# Fitting a nanobody to ribosomal protein uL6

A surface that mixes carboxylates, glutamine amides, nonpolar side chains and exposed backbone poses a chemical problem: a binder must cover the greasy parts while replacing the hydrogen bonds that polar groups made with water. Here that surface belonged to large ribosomal subunit protein uL6 from Brucella melitensis biotype 2.

Target sequence: MSRIGKKPVPVPAGVTASVEGQTVKAKGAKGELSFVVHDEVLVKMEDGAVRVDPRDQSKEARSKWGMSRTMISNIFVGVKDGFEKKLEISGVGYRAAMQGKNLQLSLGFSHEVVYDVPAGITVAVPKPTEIVVTGIDKQQVGQVAAEIREYRGPEPYKGKGVKYAGEKIVRKEGKKK

Starting nanobody: QLQLVESGGGLVQAGGSLRLSCTASGSVSYMGWFRQGPGKEREFVAYIYISTNILYYADSVKGRFTISRDNAKNTLYLQMNSLKSEDTAVYYCAARDPDDKYGLRVWGKGTRVTVSS

Backbone model:
């Protein structure tokens, strides 16, 4: 019931979109992306919006249908406005710096970490304790931020490590006292 | 251990076409192509996120190169058309094992593409 009659995904102002076969292309001020819609989902351009429908009544087709709508919406936001994730570093001697286009991290290991920044992503270090990840692909921005955080995530007592900006350090019930 | 095997490189005249293949030995979260020309840094060519089918191309190859995937064979293809001398490079497949706790990329050994005039 909650998914009945879902409307086409409107193309925002400032974004040009097209559909060729199963491929949705979007172009905006921040760049251009393509998305190949799963075969279980029908896709077409309709009156300034991208319409998707499940190919059949299977649960897989309905699941892919909902995901496809979300991905198309994210592509439109990404090419129009872009996406950003901020990270913060806590801990004595822990810091970030740019080494050319790559990110260098000092996180208390016996070696420094040098993270290869993928194409289409920009990483900046405004302060040695701050990392900003930007790009037009929401999933890629999120994945890069998660990869950086995973080198040394925040420990549960003092929060030393790399965390998302504004992330609350979860203290385990009855395990940290 | 995830391994990537590239094939399809060779010598081709400018304006010609080649198709590169990369087969992964296990599950991957994304696959892509990078290249390194003589005396240059390794650069991005094309990328696909497996779970979402979002494709991204470097500006220098848009309209000329097409990436595609055969999920059953765990193989990524790069169709290169309208090749130019500046496309001469060693082409590397890269992928990421979704289960790798360090998040590092895995690289193939590369396949050489030479575009002659």
């Amino acid at each position: 019931m909650s998914r009945i009659g879902k409307k086409p995904v409107p193309v925002p102002a400032g974004v040009t979109a097209s559909v060729e076969g199963q491929t949705v292309k979007a172009k905006g001020a921040k760049g251009e992306l393509s998305f190949v819609v799963h075969d279980e989902v029908l896709v077409k351009m309709e009156d300034g919006a991208v319409r998707v429908d499940p190919r059949d009544q299977s649960k897989e087709a309905r699941s892919k249908w909902g995901m496809s709508r979300t991905m198309i919406s994210n592509i439109f936001v990404g090419v129009k406005d872009g996406f950003e994730k901020k990270l913060e570093i806590s801990g004595v001697g822990y810091r970030a710096a740019m080494q050319g286009k790559n990110l260098q991290l000092s996180l208390g290991f016996s070696h420094e970490v040098v993270y290869d920044v993928p194409a289409g992503i920009t990483v900046a270090v405004p302060k040695p304790t701050e990392i900003v990840v930007t790009g037009i692909d929401k999933q890629q921005v999120g994945q890069v931020a998660a990869e950086i955080r995973e080198y040394r995530g925040p420990e549960p007592y003092k929060g030393k490590g790399v965390k998302y900006a504004g992330e609350k350090i979860v203290r385990k019930e009855g395990k940290k006292k | 251990q995830l391994q990537l095997v590239e094939s399809g490189g060779g010598l081709v005249q400018a304006g010609g076409s080649l198709r590169l293949s990369c087969t992964a030995s296990g599950s991957v979260s994304y696959m892509g192509w990078f290249r390194q020309g003589p005396g240059k840094e390794r650069e991005f060519v094309a990328y696909i996120y497996i779970s979402t089918n979002i494709l991204y191309y470097a500006d220098s190859v848009k309209g000329r190169f097409t990436i595609s995937r055969d999920n059953a064979k765990n193989t990524l293809y790069l169709q290169m058309n309208s090749l130019k001398s500046e496309d001469t490079a060693v082409y590397y497949c890269a992928a990421r094992d979704p289960d790798d706790k360090y998040g590092l990329r895995v690289w193939g050994k590369g396949t050489r593409v030479t575009v002659s005039s």

Numbering runs sequentially along each chain, without an antibody scheme. All structures and binding effects here were computed, and none was measured. Each candidate was made from the best design so far, called the parent.

## Candidate 1

Per the model, K to R at position 101 probably enhanced recognition of the target. The starting nanobody had no reliable placement, whereas this one docked with its R101 hydrogen-bonded to the backbone of target E150. Arginine's broad guanidinium group may have offered better bonding geometry than lysine's amine. This became the parent.

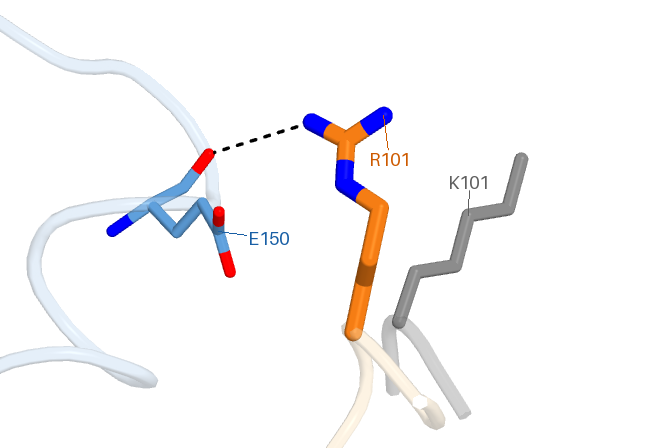
K to R at position 101 near target E150, with the old binder laid onto the new pose (old side chain gray, new orange, target blue). In every panel, a dashed line is a polar contact in that particular model; a bond that most other predictions lack is treated as absent in the text.

## Candidate 2

Under S to F at position 51, T to Y at position 52 and R to N at position 105, predicted affinity went down. The parent's S51 had hydrogen-bonded to target Q139, its T52 had rested against target M71 and Q139, and its R105 had engaged target D116 and the V117 backbone. No dependable pose remained. The rings may have crowded the site, but none of the mutations was isolated.

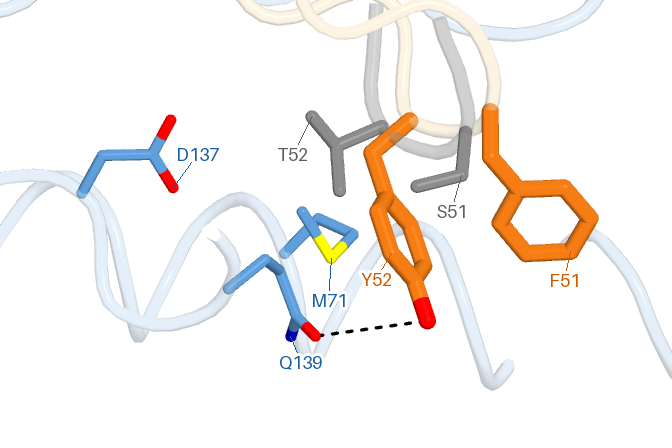
T to Y at position 52 and S to F at position 51, near target M71, D137 and Q139.

## Candidate 3

Benchmarked against the parent, the variant with R to V at position 96 and R to P at positions 101 and 105 ranked lower for predicted binding. It gave up the salt bridge from binder R96 to target E147 and the hydrogen bonds to the target backbone at E150 and V117, and could not be placed reliably. The rigid prolines may also have distorted the loop.

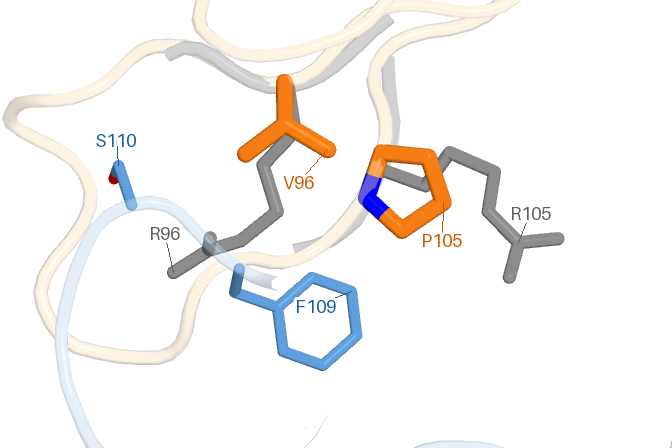
R to V at position 96 and R to P at position 105, near target F109 and S110, with the old binder overlaid on the new pose.

## Candidate 4

When N to F at position 53 was tried, modelled binding dropped. Binder N53 had lain against target F35 and V36, hydrogen-bonding to the V36 backbone through both its main chain and its side chain. A phenyl ring cannot supply the latter bond, which may explain why docking became uncertain.

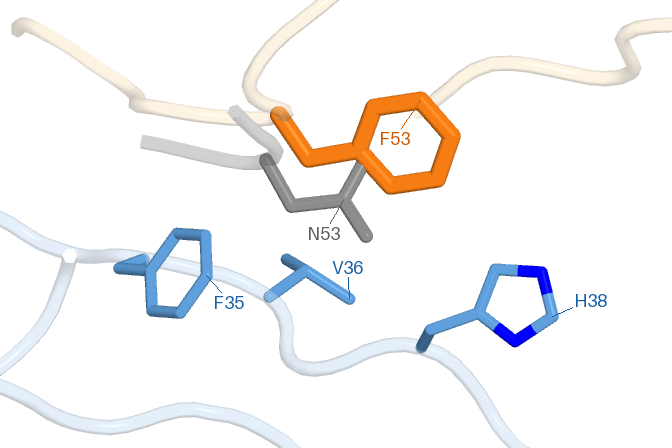
N to F at position 53, near target F35, V36 and H38.

## Candidate 5

The predicted affinity of the variant with S to R at position 29, L to R at position 104 and R to K at position 105 came out far ahead of the parent's. Binder S29 had lacked a stable partner, but R29 leaned on target Q143 and formed a salt bridge with E147. Binder K105 made a salt bridge and a backbone hydrogen bond with target D116, replacing arginine's packing there and its bond to V117. Position 104 merely went from grazing target V114 to grazing D116.

Nearby, binder R101 gained a backbone hydrogen bond to target Y151, while binder Y102 met target V113 and paired backbones with D116. Matching positive charges to the target's acids plausibly helped, though credit belongs to the set. All three mutations were carried forward.

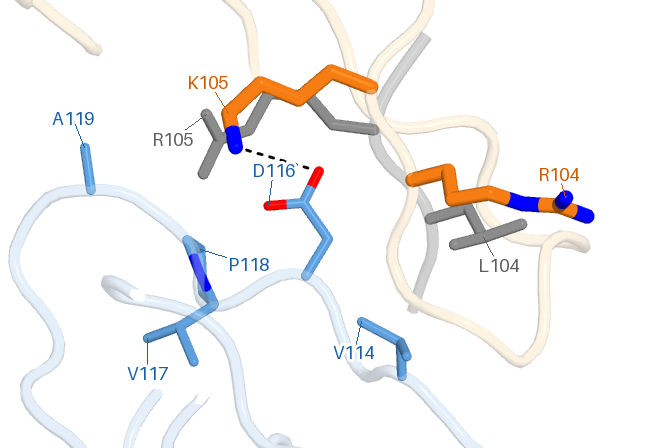
R to K at position 105 and L to R at position 104, near target V114, D116 and V117.

## Candidate 6

With S to D at position 51, L to I at position 55 and D to G at position 97 in place, the binder roughly matched the parent in predicted binding. Its D51 preserved serine's hydrogen bond to target Q139. Its I55 kept the packing and backbone bond with target S34 but lost V36. Position 97 had no lasting contact either way, and binder D59 drew near the like-charged target E32. The parent stayed.

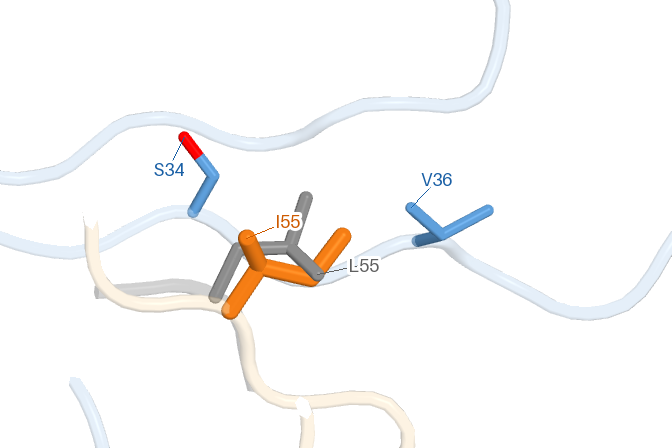
L to I at position 55, near target S34 and V36.

## Candidate 7

Per the model, S to D at position 51 alone probably left recognition intact. The hydrogen bond to target Q139 faded to a glancing contact. Binder Y49 traded its bond to the target's A119 backbone for one to Q140, while binder L55 and Y56 gained contacts with target F35 and G120, respectively. These shifts may have cancelled out, and the mutation was not kept.

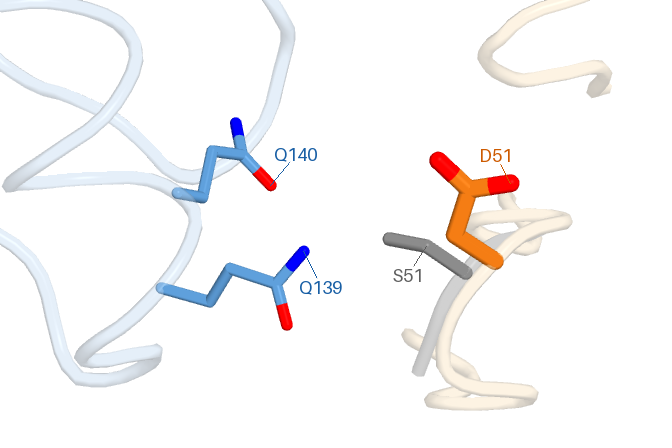
S to D at position 51, near target Q139 and Q140.

## Candidate 8

Under L to I at position 55, R to V at position 96 and D to G at position 97, computed affinity held about steady. Binder I55 retained only the backbone bond to target S34, V96 lost the salt bridge to target E147, and position 97 stayed disengaged. Other contacts slipped too, but new packing of binder Y47 on target P118 and binder Y49 on target Q139 may have compensated. The parent was retained.

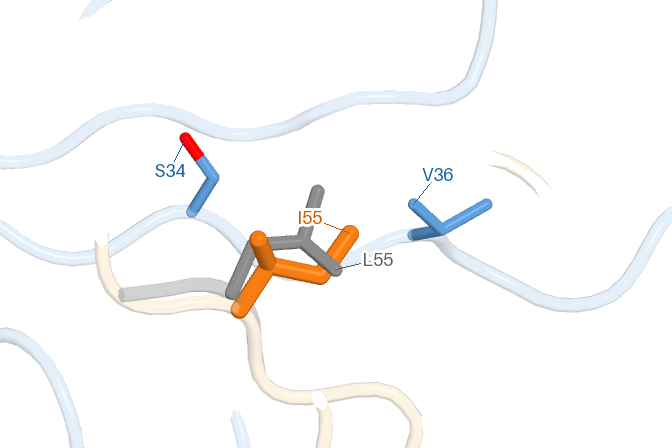
L to I at position 55, beside target S34 and V36.

## Candidate 9

Benchmarked against the parent, the variant with S to D at position 51, L to I at position 55 and P to R at position 98 ranked slightly higher for predicted binding. Binder D51 only brushed target Q139, where serine had hydrogen-bonded, and binder I55 kept the backbone bond to target S34 without leucine's packing. Neither residue at 98 held a target contact. The contacts did not explain this small gain, but the candidate became the parent.

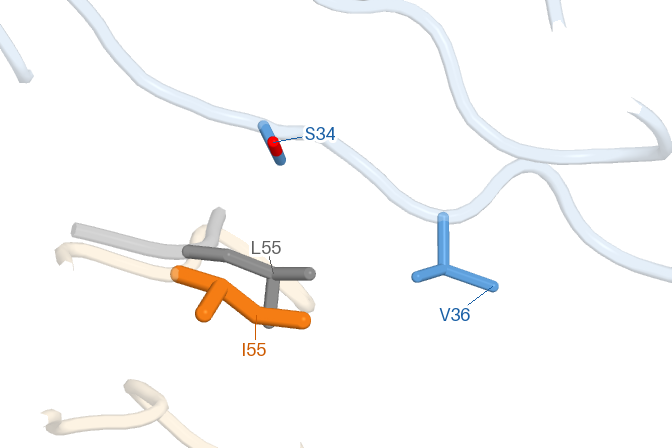
L to I at position 55, shown with target S34 and V36.

## Candidate 10

When R to V at position 96 and D to G at position 97 were tried, modelled binding dropped. Position 96 lost its salt bridge to target E147, and 97 again had no steady partner. Binder Y30 left target P118, although binder Y47 gained target Q140. Candidate 8 had tolerated both mutations, so their cost apparently depended on the surrounding sequence.

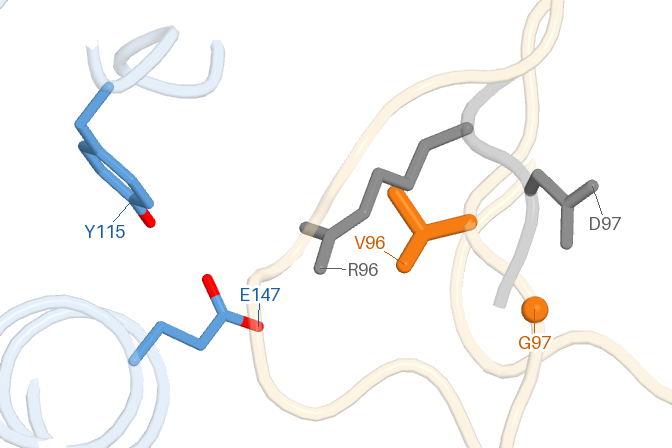
R to V at position 96 and D to G at position 97, near target Y115 and E147.

## Candidate 11

For the variant with I to L at position 55, R to T at position 96 and R to L at position 104, predicted affinity came out behind the parent's. Binder L55 recovered its packing against target S34 and V36, and binder L104 skimmed target Y151 instead of D116. However, target E147 lost its salt bridges to both binder positions 96 and 29, which may have outweighed the restored packing.

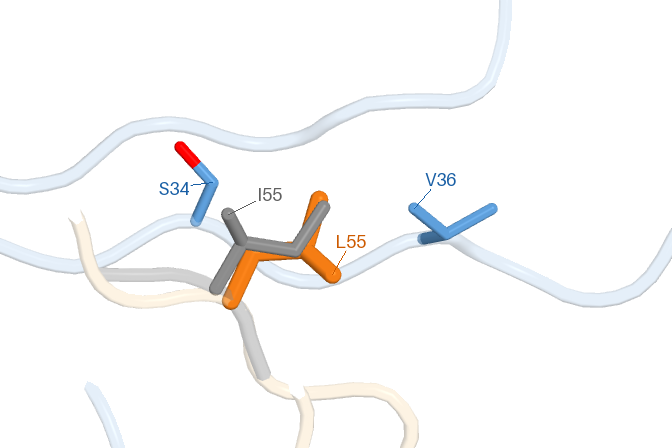
I to L at position 55, near target S34 and V36.

## Candidate 12

With D to S at position 51, N to F at position 53 and R to L at position 101 in place, the binder was predicted to underperform the parent by a wide margin. Its S51 regained the hydrogen bond to target Q139. Its F53 kept the main-chain pairing and reached target H38, but lacked asparagine's side-chain bond to target V36. Its L101 lost contact with target Y151, and its R29 no longer bridged to target E147. Extra nonpolar contact seemed a poor substitute for these polar links.

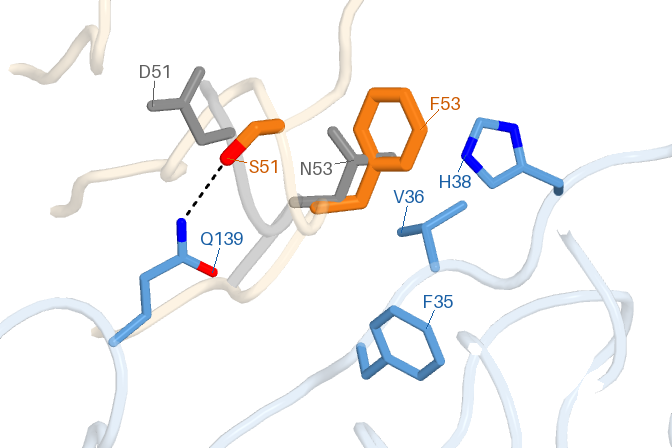
N to F at position 53 and D to S at position 51, near target F35, V36, H38 and Q139.

## Candidate 13

Per the model, R to V at position 96 alone probably impaired recognition. The salt bridge to target E147 disappeared, and binder Y47 and Y49 shifted from target A119 toward D137, Q139 and Q143. In this background, the new contacts apparently did not repay the loss of arginine. Candidate 9 remained the parent.

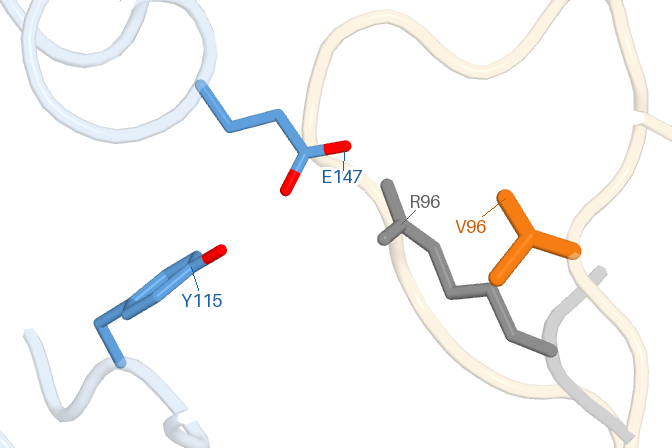
R to V at position 96, near target Y115 and E147.

## Candidate 14

Under R to V at position 96 and D to N at position 99, predicted affinity went up. Position 96 again lost its bridge to target E147, while binder Y47 left target A119 and hydrogen-bonded to D137 and Q140. Only position 99 distinguished this from candidate 13, so asparagine earned the credit in the V96 background, although neither residue at 99 steadily touched the target. Removing a negative charge may have offset the lost positive one near an acidic surface, or reshaped the loop. Both mutations were kept.

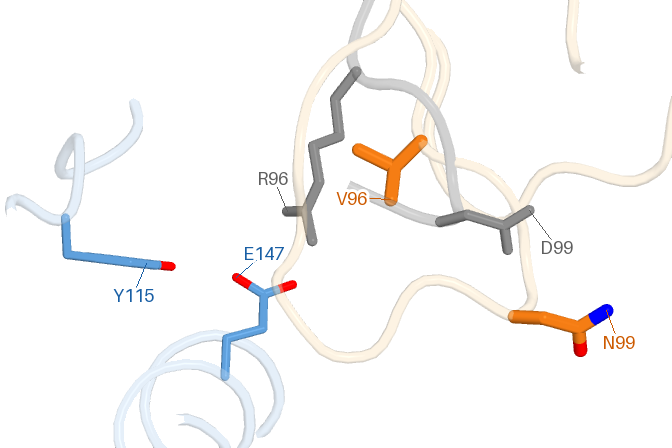
R to V at position 96 and D to N at position 99, near target Y115 and E147.

## Candidate 15

Benchmarked against the parent, the variant with Y to R at position 49 ranked about equally for predicted binding. Arginine preserved tyrosine's packing against target Q140 and added a salt bridge to D137 and hydrogen bonds to Q139 and Q143. The cost of stripping water from these groups may have absorbed the benefit. The parent stayed.

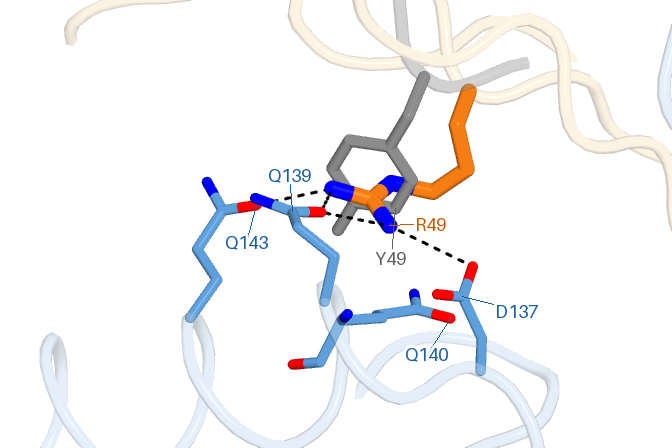
Y to R at position 49, near target D137, Q139, Q140 and Q143.

## What this target wants

Candidate 14 was the best overall, with a confidently modelled interface and predicted binding far above the starting design's. It carried the new residues R29, D51, I55, V96, R98, N99, R101, R104 and K105.

Final sequence: QLQLVESGGGLVQAGGSLRLSCTASGSVRYMGWFRQGPGKEREFVAYIYIDTNIIYYADSVKGRFTISRDNAKNTLYLQMNSLKSEDTAVYYCAAVDRNDRYGRKVWGKGTRVTVSS

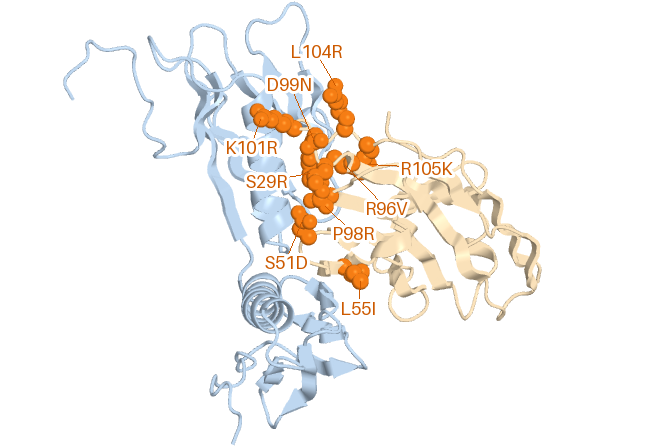
The final complex, with the target pale blue, the binder pale orange and side chains that differ from the start as orange spheres.

The predictions favored positive side chains facing the target's acids: binder R29, K62 and R101 ended up paired with target E147, E32 and E150, respectively. They also favored backbone pairing with the target's strand at V36 and S34, through asparagine at binder position 53 and isoleucine or leucine at 55. Alongside, the binder's compact T52 covered target M71, and its nonpolar I54 and Y56 covered the patch around target L33. Aromatic residues completed the interface, with binder F44 on target A119, Y47 and Y49 on target Q140, and Y102 on target E150 and Y151. Arginine served about equally at 49.

The predictions disfavored phenylalanine at binder position 53, as well as combinations that put large rings at 51 and 52, put proline or leucine at 101, or left target E147 without a salt bridge. Arginine at 96 was dispensable only in some backgrounds, so the predictions favored judging that loop as a whole, including residues with no steady hold on the target.